Mutating a minibinder against a dual specificity phosphatase

The target is the catalytic domain of a dual specificity phosphatase from Planctomycetaceae. Its binding site is a largely hydrophobic helical surface, bordered by strands, loops and several charged side chains. The binder is a helical protein of 84 residues.

Target sequence: MRPIIEGLVWVGNARDARSLPQLHHAGIRVVVDLAIDEPAAQLSRDLAYCRFPLMDGAEQSDSMLFLAVATVQECLKGGVPTLVACSGGMSRSPAVVAVAIARWIRD

Starting binder: MSKFLELLIPFLTGELLEEMLKKKKGEHDKLLKIFANLAESFSEEEIKEMLKKFIDDEEEIEEIVKKFKSNTDKIKKKVKEIDN

The two are predicted to dock like this:
Amino acid sequence: MRPIIEGLVWVGNARDARSLPQLHHAGIRVVVDLAIDEPAAQLSRDLAYCRFPLMDGAEQSDSMLFLAVATVQECLKGGVPTLVACSGGMSRSPAVVAVAIARWIRD
Amino acid sequence: MSKFLELLIPFLTGELLEEMLKKKKGEHDKLLKIFANLAESFSEEEIKEMLKKFIDDEEEIEEIVKKFKSNTDKIKKKVKEIDN
Repeated sequence: MRPIIEGLVWVGNARDARSLPQLHHAGIRVVVDLAIDEPAAQLSRDLAYCRFPLMDGAEQSDSMLFLAVATVQECLKGGVPTLVACSGGMSRSPAVVAVAIARWIRD
Repeated sequence: MSKFLELLIPFLTGELLEEMLKKKKGEHDKLLKIFANLAESFSEEEIKEMLKKFIDDEEEIEEIVKKFKSNTDKIKKKVKEIDN
């Protein structure tokens, strides 16, 4: 997984979202899972798991997308270490993080 | 156009970074590293595919991609100077 803000925000894939030793070693407290085509991860009870299955294409409602963005924005504001994960092949995780940072800056 | 793109495009074009650098003068190095890490998490092809879903004008898409490439190169050079 790739750090975007050291100690605070990472982006990664579905494998990273399921890697409990890696999550705990990084101090991650929240996993935001954007993968619609992956089954839900099984995480330890001490992690917040927030799944927002984002569809590919124009039929994606803004509501689901902005719920994911708002969640990441609140983690940024609170200083809560967070992984934002999607399945491979699409750049949804970095896009959600970028928009969350934009909202955070302009807040 | 989607509200999502209204926020994503200023990141891609470098406008978001410029805005942040003006507001947070004492944090330039940290901001440059954050935006470098974000930029490295995108590919130009993936940006193009994402923009095609919402923008019909291929020239507008290519302009955004060109600005993203230029801005990414500038940020990476500045980050290298920090580490030296």

Every structure and every effect on binding described here comes from computation, not experiment. Each round makes one mutation in the parent, meaning the best design so far. Mutated residues belong to the binder, and the residues they touch belong to the target.

Round 1. We begin with glutamate 46 to asparagine, in the binder's fourth helix, where the glutamate hydrogen-bonds to Ser91. Following this mutation, the complex is predicted to be about equally stable. Asn46 bonds to the backbone of Gly89 instead, so one polar contact probably substitutes for another. The parent stays.

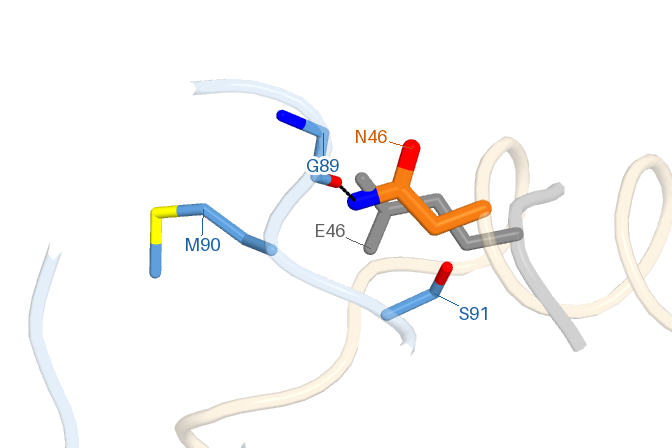
Glutamate 46 to asparagine near the target's Gly89, Met90 and Ser91, with the old side chain gray, the new one orange and target residues blue. In every panel, a dashed line is a polar contact in that particular model; the text counts only contacts that most of the models share.

Round 2. Leucine 16 to aspartate changes a second-helix residue lying against Ala102 and Ile105. Modeling suggests that the binder retains its affinity, and the parent stays. Asp16 forms a salt bridge with Arg106, while the binder's Met20 reaches Ala102. These gains may offset the lost leucine packing and the polar contacts that lapse elsewhere.

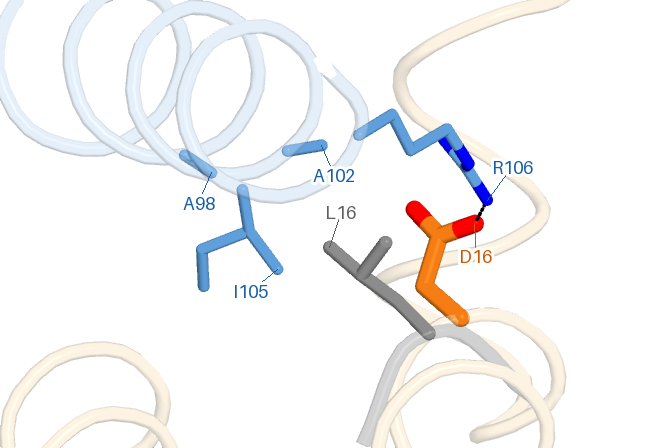
Leucine 16 to aspartate, with the target's Ala102, Ile105 and Arg106.

Round 3. Glutamate 40 to glutamine removes a third-helix charge paired with Arg2. The mutation is predicted to be neutral for binding and is not kept. Gln40 only grazes Arg2, which suggests that the salt bridge contributes little.

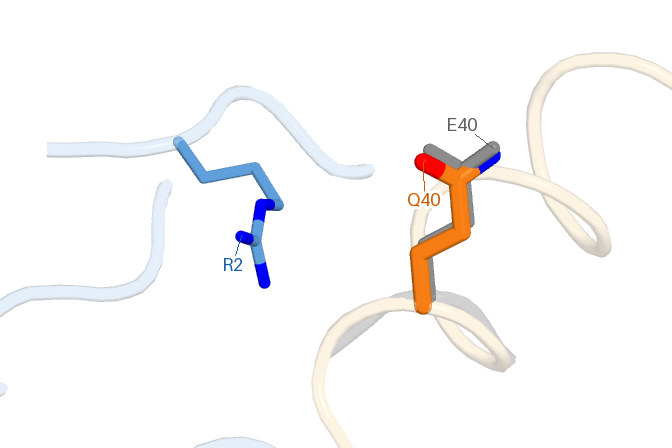
Glutamate 40 to glutamine, with the target's Arg2.

Round 4. Leucine 38 to lysine alters a third-helix residue nestled against Ile4, Val97 and Ala98. The predicted effect is to weaken binding greatly, so it is discarded. The variant cannot be placed on the target with confidence, leaving its contacts unknown. A plausible cause is the cost of burying a charge among hydrophobic side chains.

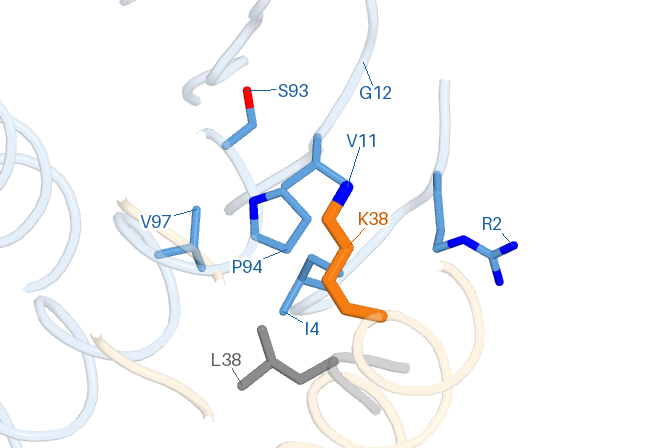
Leucine 38 to lysine, overlaid on the parent's pose, with the target's Ile4, Pro94 and Val97.

Round 5. Isoleucine 34 to phenylalanine enlarges a third-helix residue that rests on Ile5. Relative to the parent, the variant is expected to bind far less well, and it is dropped. Phe34 still touches Ile5 and adds Ile101, so the contacts do not explain the loss. The ring may simply be too bulky here.

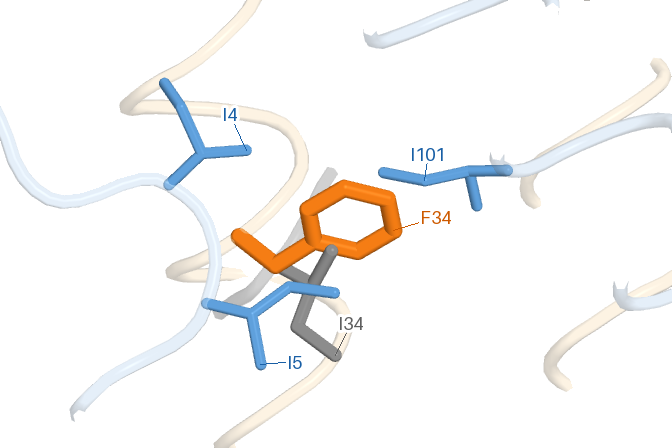
Isoleucine 34 to phenylalanine, with the target's Ile4, Ile5 and Ile101.

Round 6. Leucine 38 to threonine returns to the residue against Ile4, Val97 and Ala98. The modeled complex is about as stable as before, and the parent stays. Thr38 keeps only Ala98, but the binder's Phe11 now reaches Ile101 and its Leu16 reaches Arg106. Taken with round 4, this suggests that the position tolerates a small neutral residue much better than a long charged one.

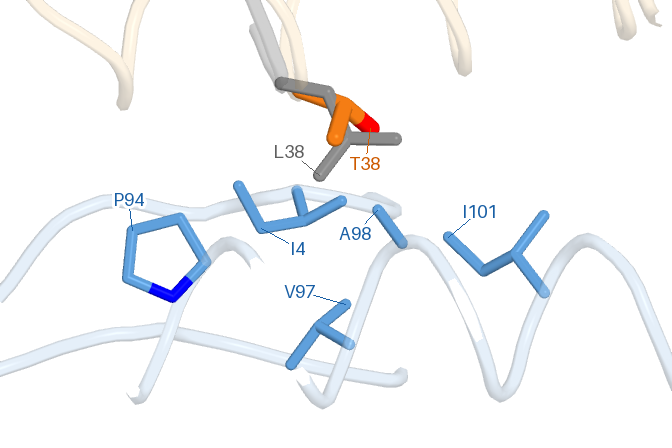
Leucine 38 to threonine, with the target's Ile4, Val97, Ala98 and Ile101.

Round 7. Glutamate 46 to aspartate shortens the side chain that bonds to Ser91. Modeling indicates that affinity is retained, so leucine, isoleucine and glutamate all remain at the positions tried so far. Asp46 merely brushes Met90 and Ser91. With no replacement bond this time, the original hydrogen bond appears dispensable.

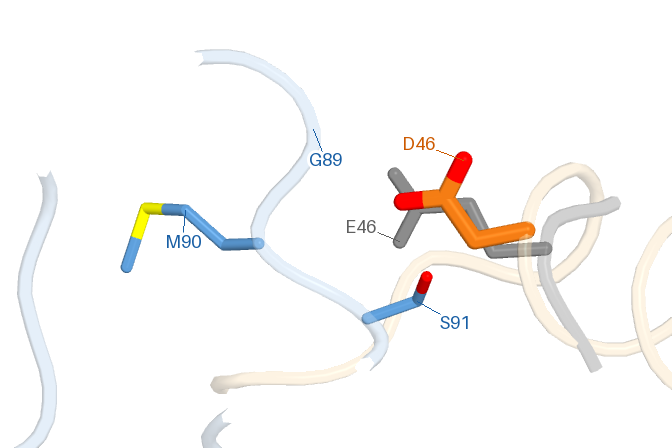
Glutamate 46 to aspartate, with the target's Gly89, Met90 and Ser91.

Round 8. Leucine 7 to glutamate puts a charge in the first helix, where the leucine contacts Val99, Ala102 and Arg103. The mutation is predicted to be beneficial for binding, and the variant becomes the parent. Glu7 lies against Phe66 and Val99 and forms a salt bridge with Arg103, although the binder's Lys53 loses its bridge to Asp56. Glutamate probably suits this border because its methylene groups can pack while its carboxylate meets the arginine.

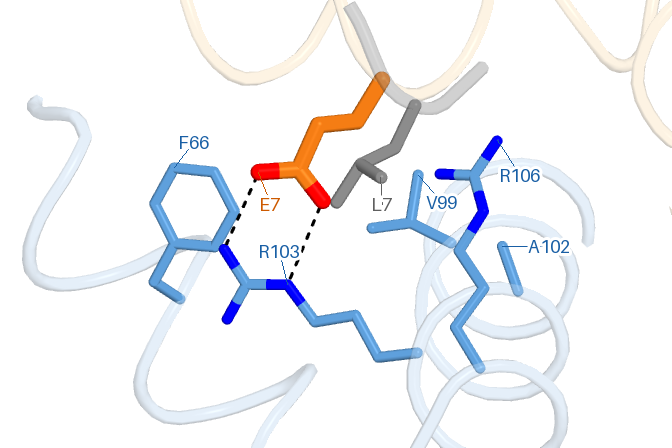
Leucine 7 to glutamate, with the target's Phe66, Val99, Ala102 and Arg103.

Round 9. Serine 41 to asparagine enlarges a third-helix residue touching Pro94. Its computed effect is to leave binding as it is, and it is not kept. Asn41 still touches Pro94, so there seems to be room for it, though the binder's Glu40 loses its bridge to Arg2.

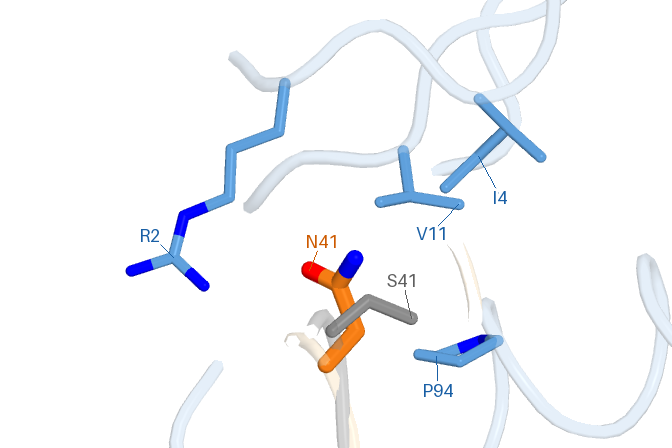
Serine 41 to asparagine, with the target's Arg2, Ile4 and Pro94.

Round 10. Glutamate 40 to lysine reverses the charge facing Arg2. Relative to the parent, predicted binding is essentially unchanged, so the glutamate stays. Lys40 makes no lasting contact, and the binder's Ser41 hydrogen-bonds to Arg2 instead. As in round 3, the salt bridge looks optional.

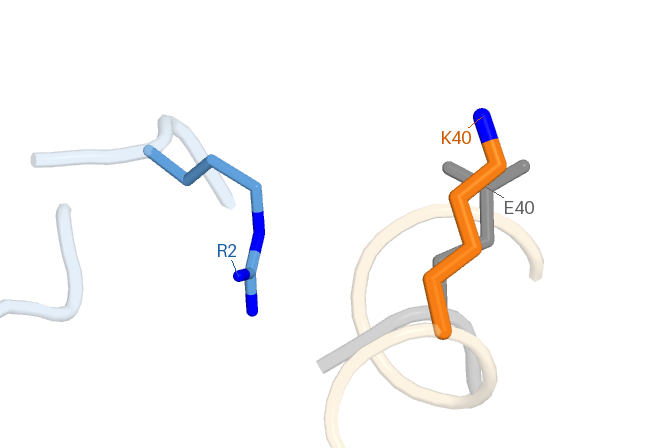
Glutamate 40 to lysine, with the target's Arg2.

Round 11. Leucine 16 to methionine changes a residue that, in the current parent, packs against Ala102. The complex is predicted to be equally stable, and the parent stays. Met16 makes the same contact. Since aspartate was also tolerated, this position seems undemanding.

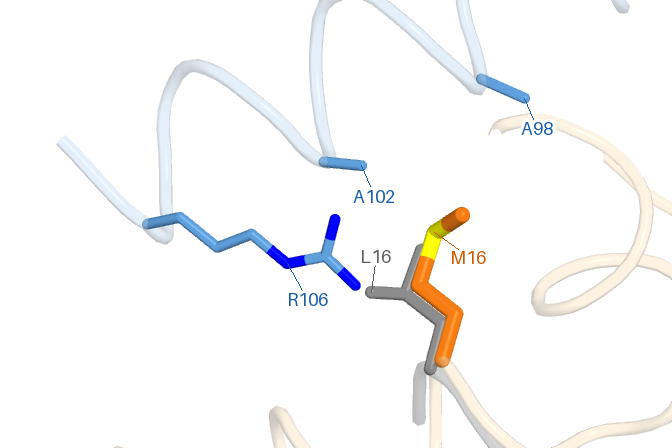
Leucine 16 to methionine, with the target's Ala98, Ala102 and Arg106.

Round 12. Phenylalanine 4 to glutamine replaces a first-helix ring surrounded by Leu65, Phe66, Val69, Ala95, Val96 and Val99. Modeling suggests that the binder loses a great deal of affinity, and the mutation is discarded. Gln4 keeps only Leu65 and Phe66, and the binder's Lys3 and Glu7 both lose touch with Phe66. A polar amide is presumably a poor filling for this hydrophobic pocket.

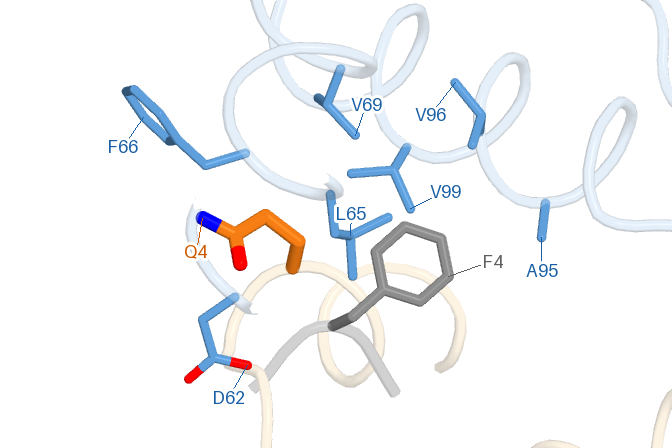
Phenylalanine 4 to glutamine, with the target's Leu65, Phe66, Val69, Ala95, Val96 and Val99.

Round 13. Phenylalanine 4 to methionine puts a flexible nonpolar chain in that same pocket. This is predicted to be detrimental to binding, though less so than glutamine, and phenylalanine stays. Met4 reaches Leu65, Ala95, Val96 and Val99 but misses Phe66 and Val69. Hydrophobicity apparently recovers part of the interaction, while the rest may need the ring's size and shape.

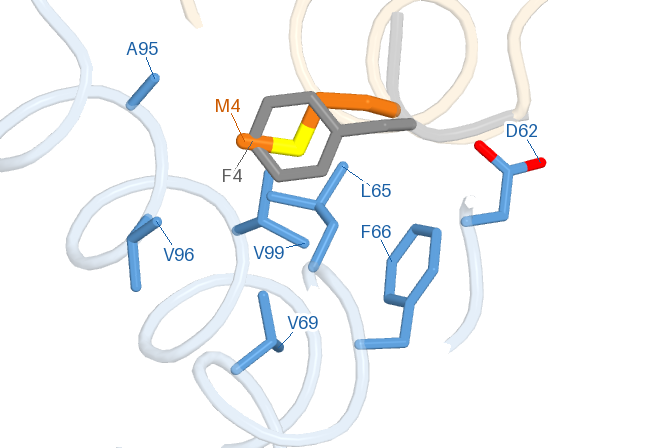
Phenylalanine 4 to methionine, with the target's Leu65, Phe66, Val69, Ala95, Val96 and Val99.

Round 14. Glutamate 7 to arginine reverses the charge of the residue that contacts Phe66 and Val99 and pairs with Arg103. The expected effect is to weaken binding, so glutamate stays. Arg7 keeps Val99, loses Phe66 and the salt bridge, and sits near the positive Arg106. Together with round 8, this points to a preference for negative charge here.

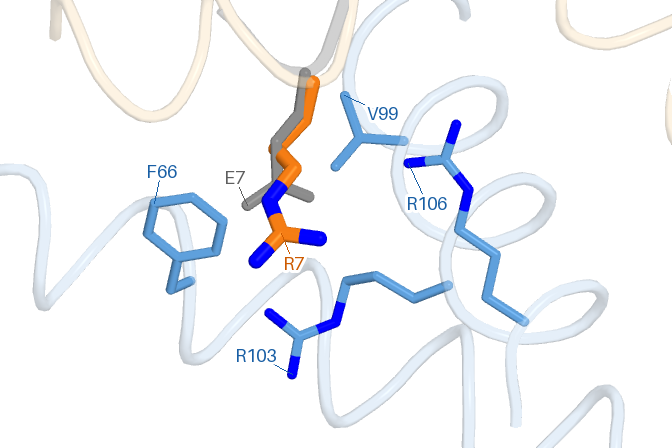
Glutamate 7 to arginine, with the target's Phe66, Val99, Arg103 and Arg106.

Round 15. Glutamate 19 to aspartate shortens a second-helix residue paired with Arg106. The variant is predicted to bind much as the parent does and is not kept. Asp19 has no persistent target contact, so this bridge, perhaps weakened by exposure to water, seems to add little.

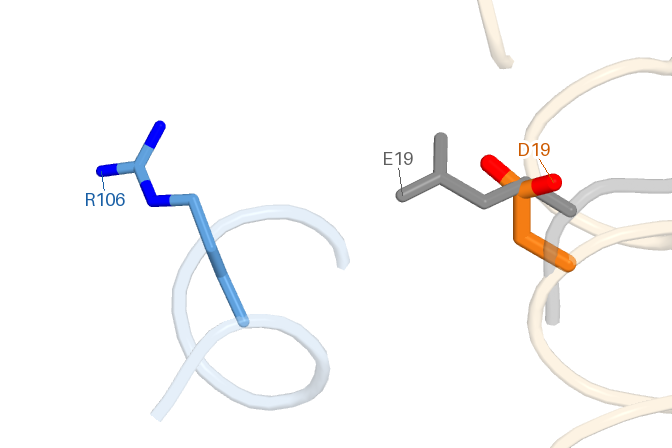
Glutamate 19 to aspartate, with the target's Arg106.

Round 16. Methionine 20 to phenylalanine changes a second-helix residue resting on Ile105. Following this mutation, the modeled complex is more stable, and the variant becomes the parent. Phe20 spreads over Ala102, Ile105 and Arg106. The broad, rigid ring likely covers this stretch of target helix better than methionine does.

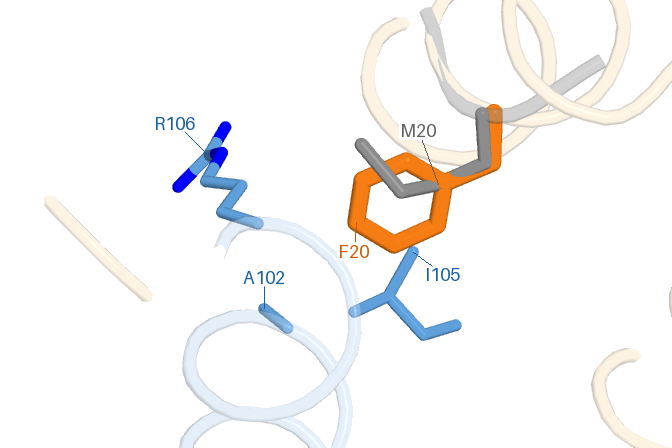
Methionine 20 to phenylalanine, with the target's Ala102, Ile105 and Arg106.

Round 17. Lysine 24 to tyrosine alters a loop residue that only skims Ile105. Modeling suggests that the binder retains its affinity, and the parent stays. Tyr24 packs against Ile105 and hydrogen-bonds to its backbone. The contacts do not reveal why these additions bring no clear gain.

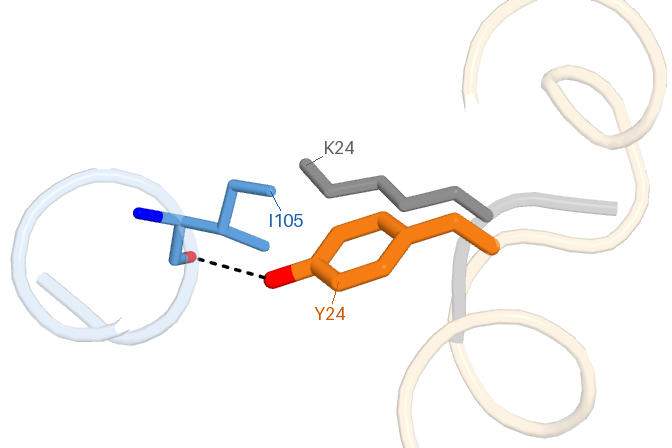
Lysine 24 to tyrosine, with the target's Ile105.

Round 18. Alanine 36 to leucine enlarges a third-helix residue with no regular target contact. The mutation is predicted to be neutral and is not kept. Leu36 also stays clear of the target, which probably explains the result.

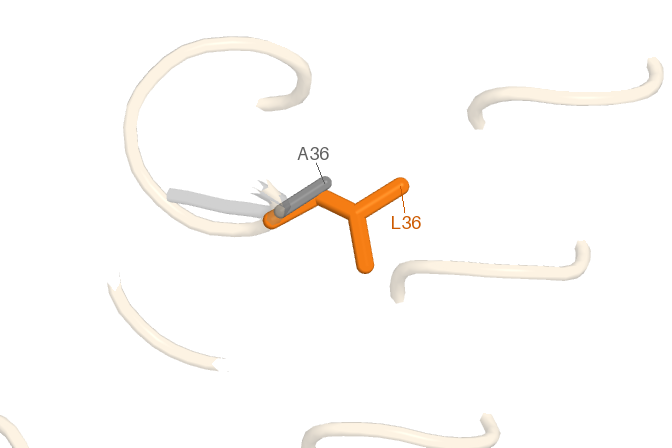
Alanine 36 to leucine, with no target residue near enough to draw.

Round 19. Aspartate 73 to glutamate lengthens a fifth-helix residue away from the interface. Its computed effect is to leave binding unchanged, so the parent stays. Glu73 does not engage the target either, and the few contacts that shift elsewhere seem to matter little overall.

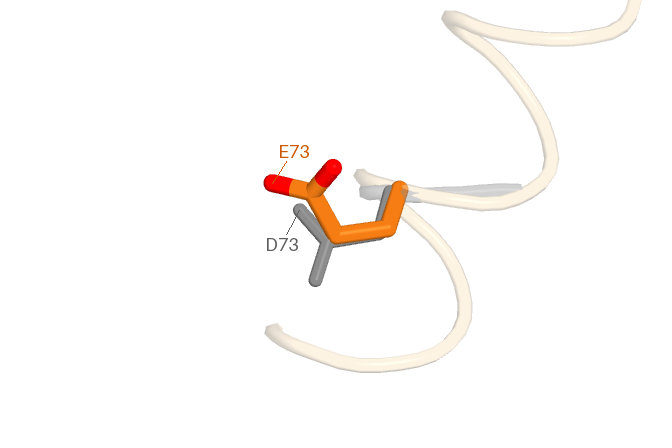
Aspartate 73 to glutamate, with no target residue near enough to draw.

The best design is the parent from round 16, carrying leucine 7 to glutamate and methionine 20 to phenylalanine. It is predicted to bind far better than the starting binder, and its interface is modeled with confidence.

Final binder: MSKFLEELIPFLTGELLEEFLKKKKGEHDKLLKIFANLAESFSEEEIKEMLKKFIDDEEEIEEIVKKFKSNTDKIKKKVKEIDN

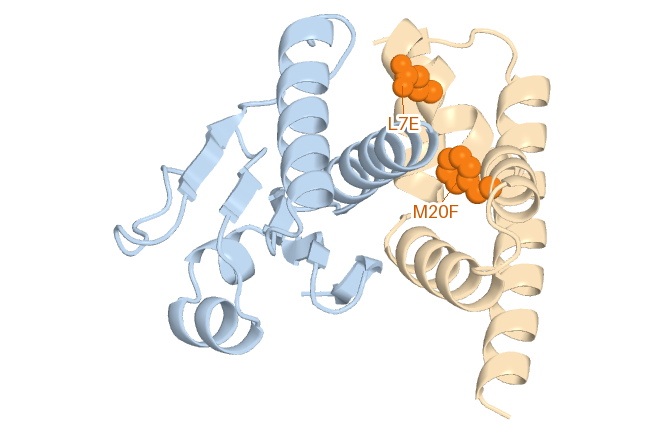
The final complex, with the target pale blue, the binder pale orange and the side chains that differ from the start as orange spheres.

What does this target want? The predictions favor an aromatic ring at binder position 4, filling the pocket between the target's Leu65, Phe66 and Val99, and another at position 20, covering the target's Ala102, Ile105 and Arg106. They favor glutamate at position 7, opposite the target's Arg103. Near the target's Ile4 and Ile5, they favor isoleucine over phenylalanine at position 34 and an uncharged residue, leucine or threonine, at position 38.

Binder positions 16, 19, 24, 40, 41 and 46 accept the substitutions tried, so a modeled salt bridge or hydrogen bond is not necessarily important. The predictions argue against a polar or slimmer side chain at position 4, positive charge at 7 or 38, and a bulky ring at 34.